# Editing a minibinder against a Lachnospiraceae membrane biogenesis protein

Target, a membrane biogenesis protein from Lachnospiraceae (possibly one domain of it): MKVLNFKEKPIIAMLHLKGRSNGEIMERMIKETDIYYRNGVDAVLVENYFGNTDHCIQGLEYLHKNMPDRIYGVNILGDYRKAFELAGKYNADFIQIDSVCGHLPPGLDSVYGDELMSLMKDRTFQVLGGLRFKYQPIRSGRTLEKDAELARQRCDAVVTTGEGTGKDCPSEKLFQFRTVLKEFPLIVGAGVTSGNVCEKLKYADGVIIGSWLKEGHIDYGDVCEEYVKEFMDKVMEYRASLPR

Starting binder: MSKKEELKELIKELKSLRDAARKLFKKFNDKEDGDEEQRYDLYDMIEELDLLIFFAERPLNVDKSDDDGDIEEIRELIDELSIEYADLAAALS

Predicted structure:
Amino acid sequence: MKVLNFKEKPIIAMLHLKGRSNGEIMERMIKETDIYYRNGVDAVLVENYFGNTDHCIQGLEYLHKNMPDRIYGVNILGDYRKAFELAGKYNADFIQIDSVCGHLPPGLDSVYGDELMSLMKDRTFQVLGGLRFKYQPIRSGRTLEKDAELARQRCDAVVTTGEGTGKDCPSEKLFQFRTVLKEFPLIVGAGVTSGNVCEKLKYADGVIIGSWLKEGHIDYGDVCEEYVKEFMDKVMEYRASLPR
Amino acid sequence: MSKKEELKELIKELKSLRDAARKLFKKFNDKEDGDEEQRYDLYDMIEELDLLIFFAERPLNVDKSDDDGDIEEIRELIDELSIEYADLAAALS
């Protein structure tokens, strides 16, 4: 069964669906996917960061048809229900949700949690759930410890970030999250670079990486194969340093 | 106004605001150089509105729910989201 193996600390690379037309978006996505997989990236994540839901569907259709033995996932910004639907339909290996706990007032958070647990019940994929994620308010009135207890029931791995795109997630935050989560999988989802990935992997069980792999290290840049190689070289260096 | 009628009016308000937010999102998504945080704020608003509508629609089929707290809370959230919508609409126009 294809799943993210958190013991191997997977690297997940973003497909942001940039382009001015359906044809341009798909041509770019196909090229980026090929660059990622051939350079050792473990999984790709289709997201309507620049495109829309229809572009995510087209991306998933391509991956399902042409890359059935590869690990891929989807994040539908603005519509977590659609992410569950499409992942099931196109046999995606995982979805991402930007926040599964803590960002809503307590009453609404309870309703949200009940729905997520219901959706989780029949899932055929892993759910990567954001907690204290970038641009998300803290409105639950609960401690991180309590929000994390609830989050473990709403996802298969917690994703957290620094304060914004391209901004470092401090090691102190990752240490805090590891302490609270114990053995529950932890992914760092923004601000990872070739310079900091080895440090992040001391605490995290995986990485979601986007803008660092692009020209100018910005989200609007094209994926640069040289940057992908450089990043994966650091990841392989870290993996080689682990005890057997 | 009965509590059921009041709740139905709130759902209408929520759906109207969600329709407006979806329209604004489509307009924003058609532009390539929008601010990332504002884009995420809009995604979050739409998701919160969808969830709030789902939450508000549940009690309509219950004879004896305690709806007073729910109605007040929904009203507060409509007010907050309406202000946020206006701010985002001004910034994106």
């Amino acid at each position: 069964m294809k799943v993210l193996n958190f013991k191997e600390k997977p690297i997940i690379a973003m497909l942001h669906l940039k382009g001015r037309s359906n044809g341009e978006i798909m041509e770019r996505m196909i090229k980026e996917t090929d660059i990622y997989y051939r350079n050792g990236v473990d999984a790709v994540l289709v997201e309507n960061y620049f495109g829309n839901t229809d572009h995510c569907i087209q991306g998933l259709e391509y991956l399902h048809k042409n890359m059935p033995d590869r690990i891929y996932g989807v994040n539908i910004l603005g519509d977590y229900r659609k992410a569950f639907e499409l992942a099931g339909k196109y046999n995606a290996d995982f979805i991402q949700i930007d926040s599964v706990c803590g960002h809503l007032p307590p009453g609404l958070d309870s309703v949200y949690g009940d729905e997520l647990m219901s959706l989780m019940k029949d899932r055929t994929f892993q759910v990567l759930g954001g907690l204290r994620f970038k641009y998300q308010p803290i409105r639950s009135g609960r401690t991180l410890e309590k929000d994390a207890e609830l989050a473990r029931q709403r996802c298969d791995a917690v994703v957290t970030t620094g304060e914004g795109t391209g901004k470092d997630c401090p090691s102190e935050k990752l240490f805090q999250f590891r302490t609270v989560l114990k053995e529950f999988p932890l992914i760092v989802g923004a601000g990872v670079t070739s310079g900091n990935v080895c440090e992040k992997l001391k605490y995290a069980d995986g990485v979601i990486i986007g803008s660092w792999l692009k020209e100018g290290h910005i989200d609007y840049g094209d994926v640069c194969e040289e940057y992908v190689k450089e990043f994966m070289d650091k990841v392989m260096e870290y993996r080689a340093s682990l005890p057997r | 106004m009965s509590k059921k009628e009041e709740l139905k009016e709130l759902i209408k308000e929520l759906k109207s605001l969600r329709d407006a937010a979806r329209k604004l999102f489509k307009k924003f998504n058609d532009k390539e150089d929008g601010d990332e945080e504002q884009r995420y704020d809009l995604y979050d608003m739409i998701e919160e509105l969808d969830l709030l509508i789902f939450f508000a629609e549940r009690p309509l089929n219950v004879d004896k729910s305690d709806d007073d707290g729910d109605i007040e809370e929904i009203r507060e959230l409509i007010d907050e989201l309406s202000i946020e919508y206006a701010d985002l609409a001004a910034a994106l126009s």

All structures and binding outcomes here are computed predictions, not laboratory measurements.

## Arginine 39 to valine

The first mutant changes arginine 39 to valine in the binder's second helix, where Arg39 only grazes the target's Tyr49 and Phe50. All told, this mutant is predicted to bind much more weakly than its parent, the starting design. It has no reliable placement on the target, which such faint contacts do not explain. The edit is dropped.

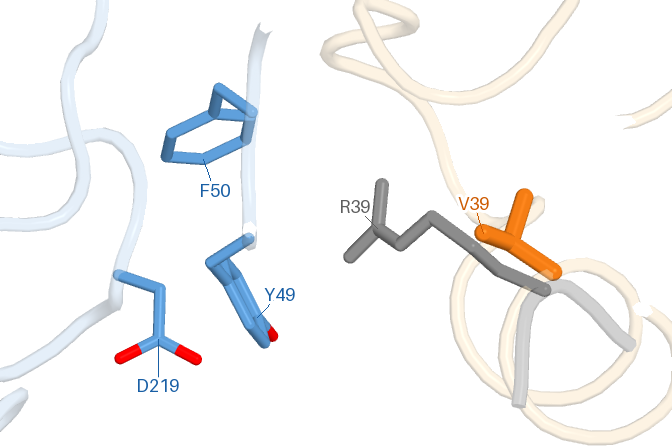
Arginine 39 to valine near Tyr49, Phe50 and Asp219, with the old side chain gray, the new one orange and target residues blue. Here and below, any dashes link polar atoms that lie close in one sampled model; only those that persist from model to model count as bonds in the text.

## Glutamate 36 to phenylalanine, tyrosine 40 to aspartate

Both edits fall in the second helix. Glu36 hydrogen-bonds to the target's Tyr49, Tyr135 and Thr165 and forms a salt bridge with its Lys134. Tyr40 lies against the target's Tyr49, Leu77, Lys134 and Tyr135.

With both edits, the binder is likely far poorer than the parent, and no dependable complex emerges. Phenylalanine cannot make glutamate's polar bonds, and aspartate brings charge to a largely hydrophobic patch. Either could be responsible, and neither is kept.

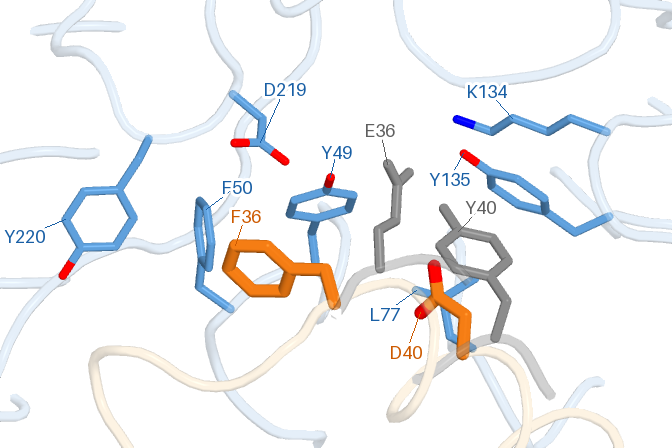
Glutamate 36 to phenylalanine and tyrosine 40 to aspartate, overlaid on the parent's pose near target Tyr49, Leu77, Lys134 and Tyr135.

## Phenylalanine 54 to arginine

Farther along the second helix, Phe54 rests on the target's Val111. Against the parent, phenylalanine 54 to arginine is predicted to make a better binder.

Arg54 forms a salt bridge with the target's Glu115, hydrogen-bonds to its Tyr80 and lies alongside its Arg81. The new polar bonds probably outweigh both the lost hydrophobic contact and the repulsion between the arginines. This mutant becomes the parent.

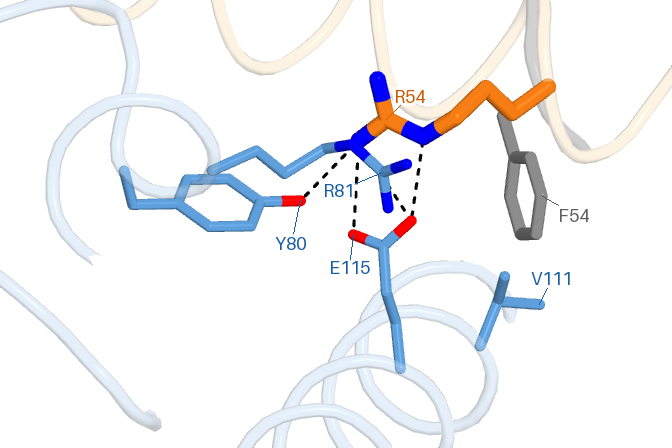
Phenylalanine 54 to arginine, with target Tyr80, Arg81, Val111 and Glu115.

## Leucine 51 to threonine

One turn back, the binder's Leu51 nestles against the target's Leu108 and Tyr112. In this model, leucine 51 to threonine appears to leave the binder much worse at binding.

Thr51 keeps those neighbors and adds the target's Leu104 and Val111, while the binder's Phe25 and Asn29 gain contacts. However, binder Glu47 loses its hydrogen bonds to the target backbone at Gly78 and Asp79, and binder Glu80 loses its salt bridge. A small polar residue probably fills this hydrophobic site poorly and lets the binder shift. Leucine stays.

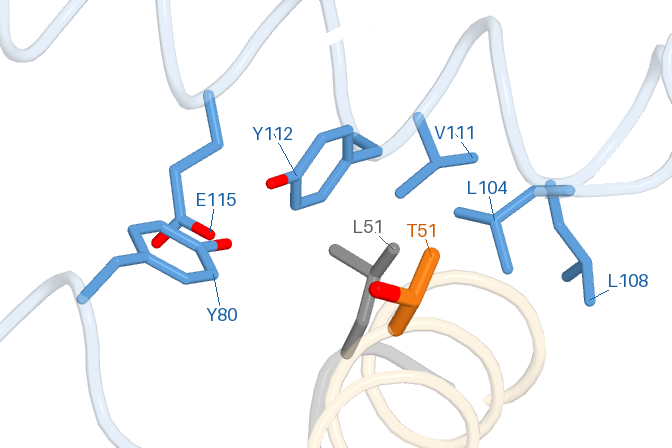
Leucine 51 to threonine among target Leu104, Leu108, Val111 and Tyr112.

## Glutamate 37 to aspartate, tyrosine 43 to leucine

In the second helix, Glu37 leans on the target's Tyr135, while Tyr43 covers the target's Leu77 and Gly78 and hydrogen-bonds to its Asn48. It seems from the prediction that the double mutant binds less strongly than the parent.

Both new residues keep the packing, but leucine cannot bond to Asn48. Binder Tyr40 also parts from target Leu77, and binder Glu80 from target Arg139. The missing hydroxyl is a plausible cause, though the edits are not separated. Both are discarded.

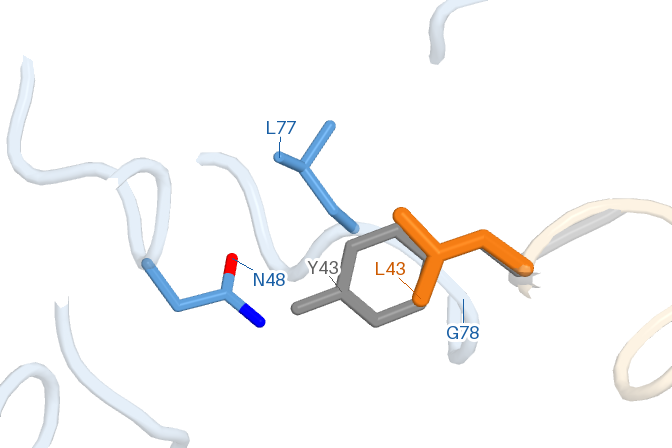
Tyrosine 43 to leucine beside target Asn48, Leu77 and Gly78.

## Glutamate 80 to glutamine

Glu80, in the binder's third helix, forms a salt bridge with the target's Arg139. As far as predicted binding goes, glutamate 80 to glutamine is neutral. Uncharged Gln80 only brushes Arg139, so the bridge seems dispensable, perhaps because binder Glu48 also pairs with that arginine. The parent stands.

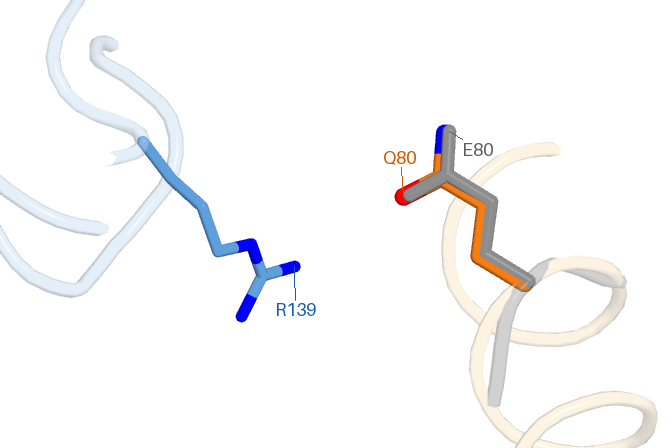
Glutamate 80 to glutamine opposite target Arg139.

## Glutamate 37 to lysine

Changing glutamate 37 to lysine reverses the charge of a binder residue that touches the target's Tyr135. All told, this mutant is expected to bind no differently. Lys37 still meets Tyr135, suggesting that the contact relies on the side chain's carbon stem rather than its charge. The edit is not kept.

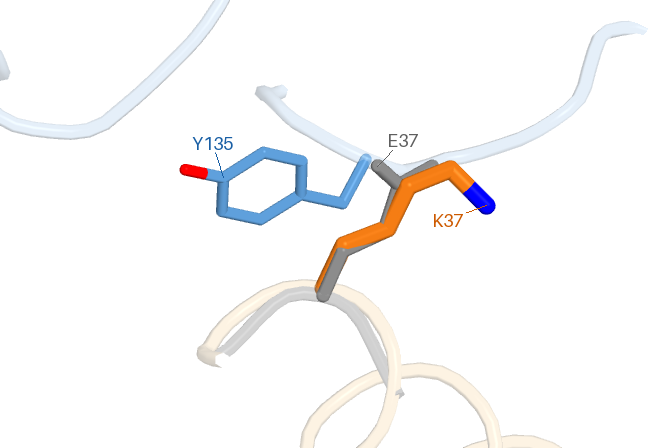
Glutamate 37 to lysine next to target Tyr135.

## Arginine 58 to lysine

The binder's Arg58, late in the second helix, makes no lasting contact with the target. With arginine 58 to lysine, the binder is likely on par with the parent. Lys58 also stays clear of the target and keeps the charge, so presumably little changes. Arginine remains.

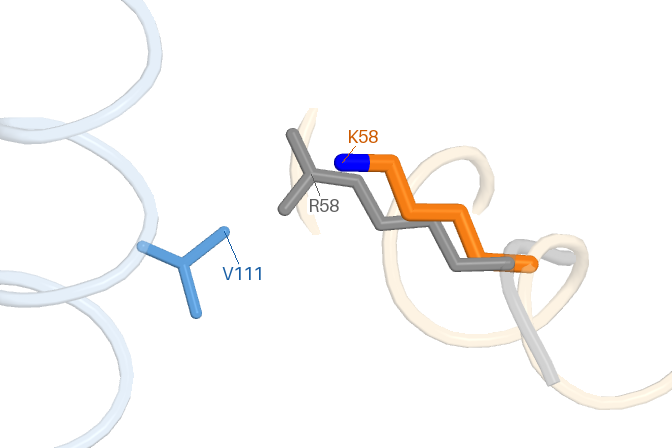
Arginine 58 to lysine, shown with target Val111.

## Phenylalanine 55 to tryptophan, isoleucine 78 to leucine

Phe55, in the second helix, touches the target's Val111, while Ile78, in the third, has no persistent target partner. Against the parent, these edits together are predicted to give a better binder.

Trp55 spreads across the target's Gly107, Leu108 and Val111, and binder Leu51 picks up Val111 too. Leu78 stays off the interface. Broader hydrophobic coverage by tryptophan is a likely explanation, although an indirect effect of Leu78 cannot be excluded. Both edits enter the new parent.

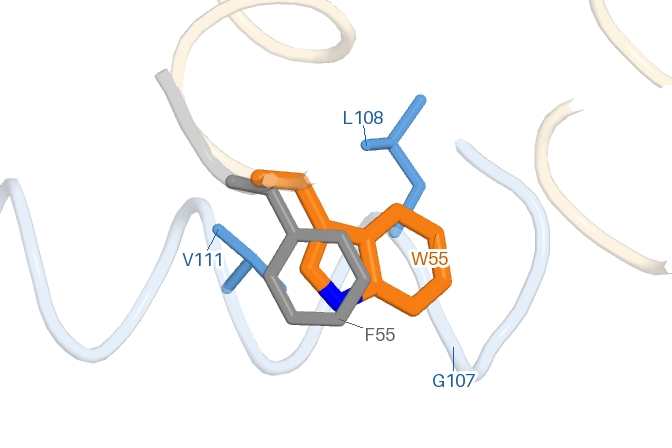
Phenylalanine 55 to tryptophan over target Gly107, Leu108 and Val111.

## Tyrosine 40 to tryptophan, leucine 77 to methionine

The binder's Tyr40 sits among the target's Tyr49, Leu77, Lys134 and Tyr135. The binder's own Leu77, in the third helix, meets the target's Pro105 and Leu108. In this model, the pair of edits appears to leave the binder worse at binding.

Both replacements keep their partners and Trp40 adds the target's Asp98, but binder Glu36 loses its hydrogen bond to Tyr135. The larger ring may crowd that site, though methionine could also contribute. Neither edit is retained.

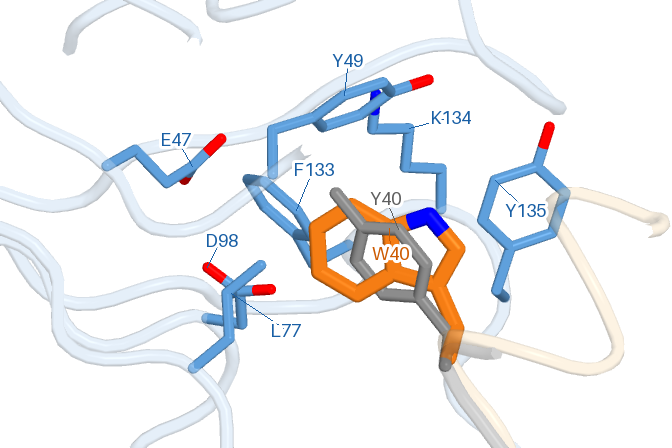
Tyrosine 40 to tryptophan amid target Tyr49, Leu77, Asp98, Lys134 and Tyr135.

## Asparagine 29 to glutamine, aspartate 44 to asparagine

Asn29, in the first helix, skims the target's Phe50 and Gly51. Asp44, in the second, hydrogen-bonds to the target's Gln136. It seems that the modelled mutant binds about as strongly as the parent.

Gln29 bonds to the backbone of Gly51, and Asn44 keeps Gln136 while adding the backbone of Tyr135. These new bonds may merely replace bonds to water. The parent is unchanged.

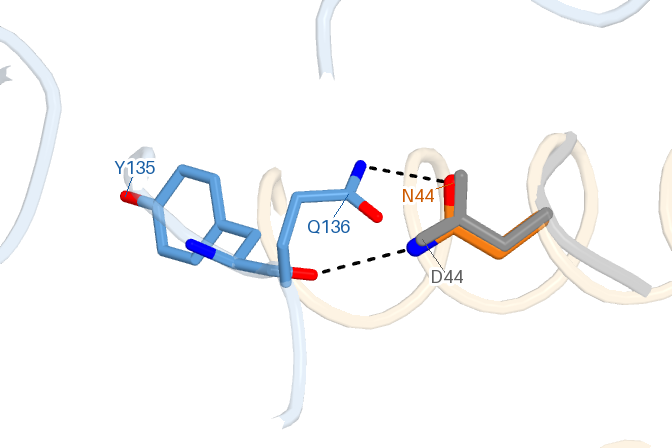
Aspartate 44 to asparagine beside target Tyr135 and Gln136.

## Arginine 39 to valine, on the current parent

In this parent, binder Arg39 hydrogen-bonds to the backbone of the target's Tyr49. As far as predicted binding goes, arginine 39 to valine is neutral here, and it is not adopted.

Val39 loses touch with the target, yet the large penalty seen in the starting design is absent. Perhaps the edits at 54, 55 and 78 hold the binder well enough to absorb the change. An edit's effect can depend on its parent.

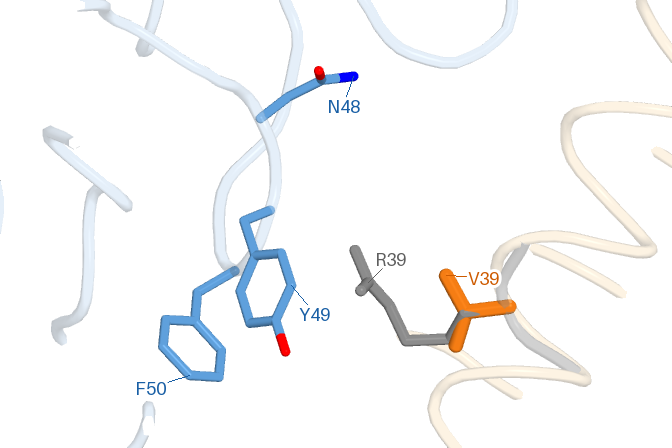
Arginine 39 to valine near target Asn48, Tyr49 and Phe50.

## Asparagine 29 to glutamine

This mutant changes only asparagine 29 to glutamine, where the binder lightly touches the target's Phe50 and Gly51. All told, it is predicted to bind no differently. Gln29 again bonds to the Gly51 backbone, and binder Glu32 meets the target's Tyr220. These peripheral contacts apparently add little, and Asn29 stays.

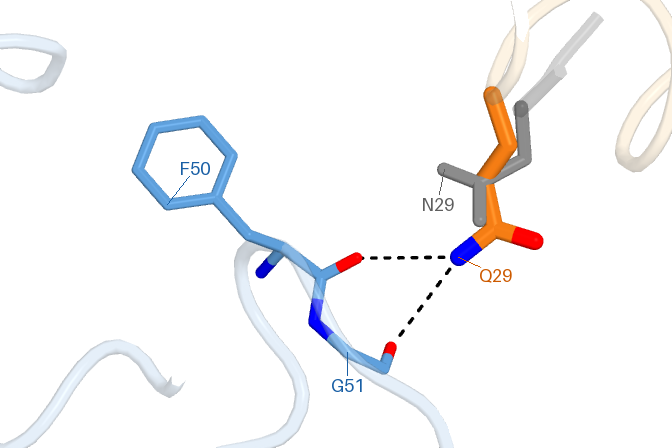
Asparagine 29 to glutamine by target Phe50 and Gly51.

## Glutamate 48 to aspartate

The binder's Glu48, midway along the second helix, lies against the target's Leu104 and Leu108 and forms a salt bridge with its Arg139. With glutamate 48 to aspartate, the binder is likely on par with the parent.

The shorter Asp48 loses the bridge and only grazes Leu104. Binder Glu47 loses its bond to target Gly78, while binder Glu73 gains one to the backbone of target Gly107, which may partly compensate. Glutamate is retained.

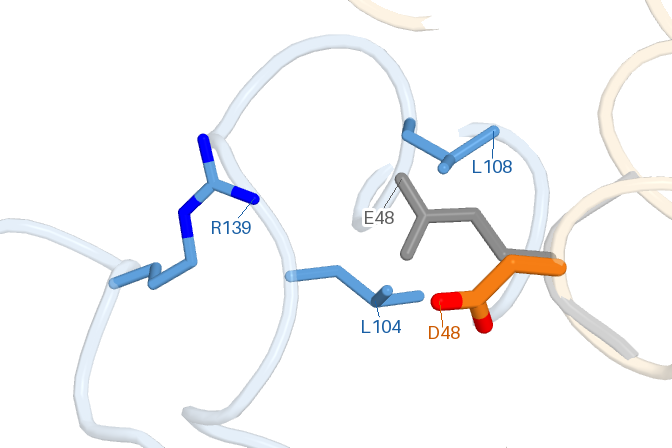
Glutamate 48 to aspartate, with target Leu104, Leu108 and Arg139.

## Glutamate 37 to lysine, tyrosine 40 to methionine

Binder Glu37 touches the target's Tyr135, and binder Tyr40 contacts that residue along with the target's Tyr49, Leu77 and Lys134. Against the parent, these edits are predicted to leave binding about the same.

Lys37 keeps Tyr135, and Met40 keeps all but Lys134, while binder Glu47 loses its bond to target Gly78. A flexible hydrophobic chain can apparently stand in for the ring. Neither edit is carried forward.

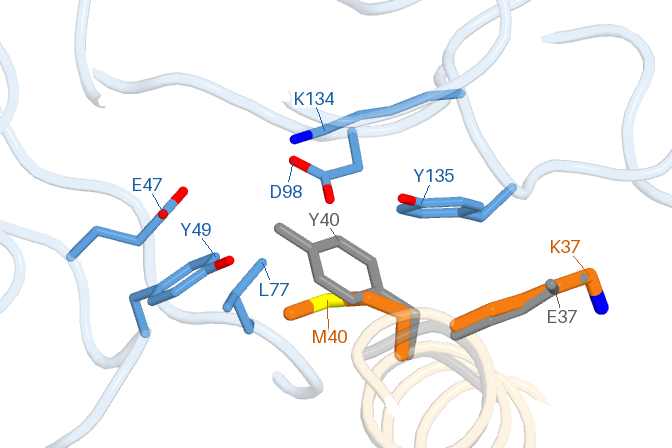
Glutamate 37 to lysine and tyrosine 40 to methionine, with target Tyr49, Leu77, Lys134 and Tyr135.

## What the target asks of a binder

The best design combines phenylalanine 54 to arginine, phenylalanine 55 to tryptophan and isoleucine 78 to leucine. It is predicted to bind far better than the start, in a confidently modelled complex.

Final binder: MSKKEELKELIKELKSLRDAARKLFKKFNDKEDGDEEQRYDLYDMIEELDLLIRWAERPLNVDKSDDDGDIEEIRELLDELSIEYADLAAALS

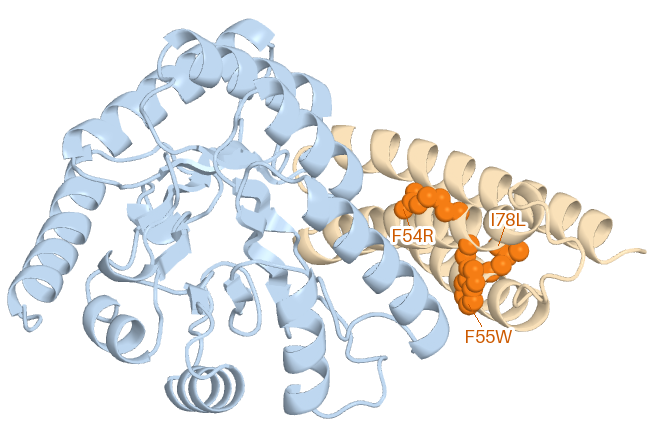
The final complex, with the target pale blue, the binder pale orange and side chains that differ from the start as orange spheres.

The predictions favor an interface carried by the binder's second helix. At one end, they favor hydrophobic Leu51 and Trp55 (tested only with Leu78) over the target's Leu108 and Val111, with Arg54 reaching its Tyr80 and Glu115. Toward the other end, they favor keeping Glu36 for its polar network, tyrosine or methionine at 40, and Tyr43 bonded to the target's Asn48, although these positions were edited only in pairs. Binder positions 29, 37, 44, 48, 58 and 80 tolerate the edits in the neutral mutants, while tolerance at 39 depends on the parent.

The predictions argue against a small polar residue at 51, and against pairing Phe36 with Asp40, Asp37 with Leu43, or Trp40 with Met77. They favor matching each side chain's size and chemistry to its site over simply adding contacts.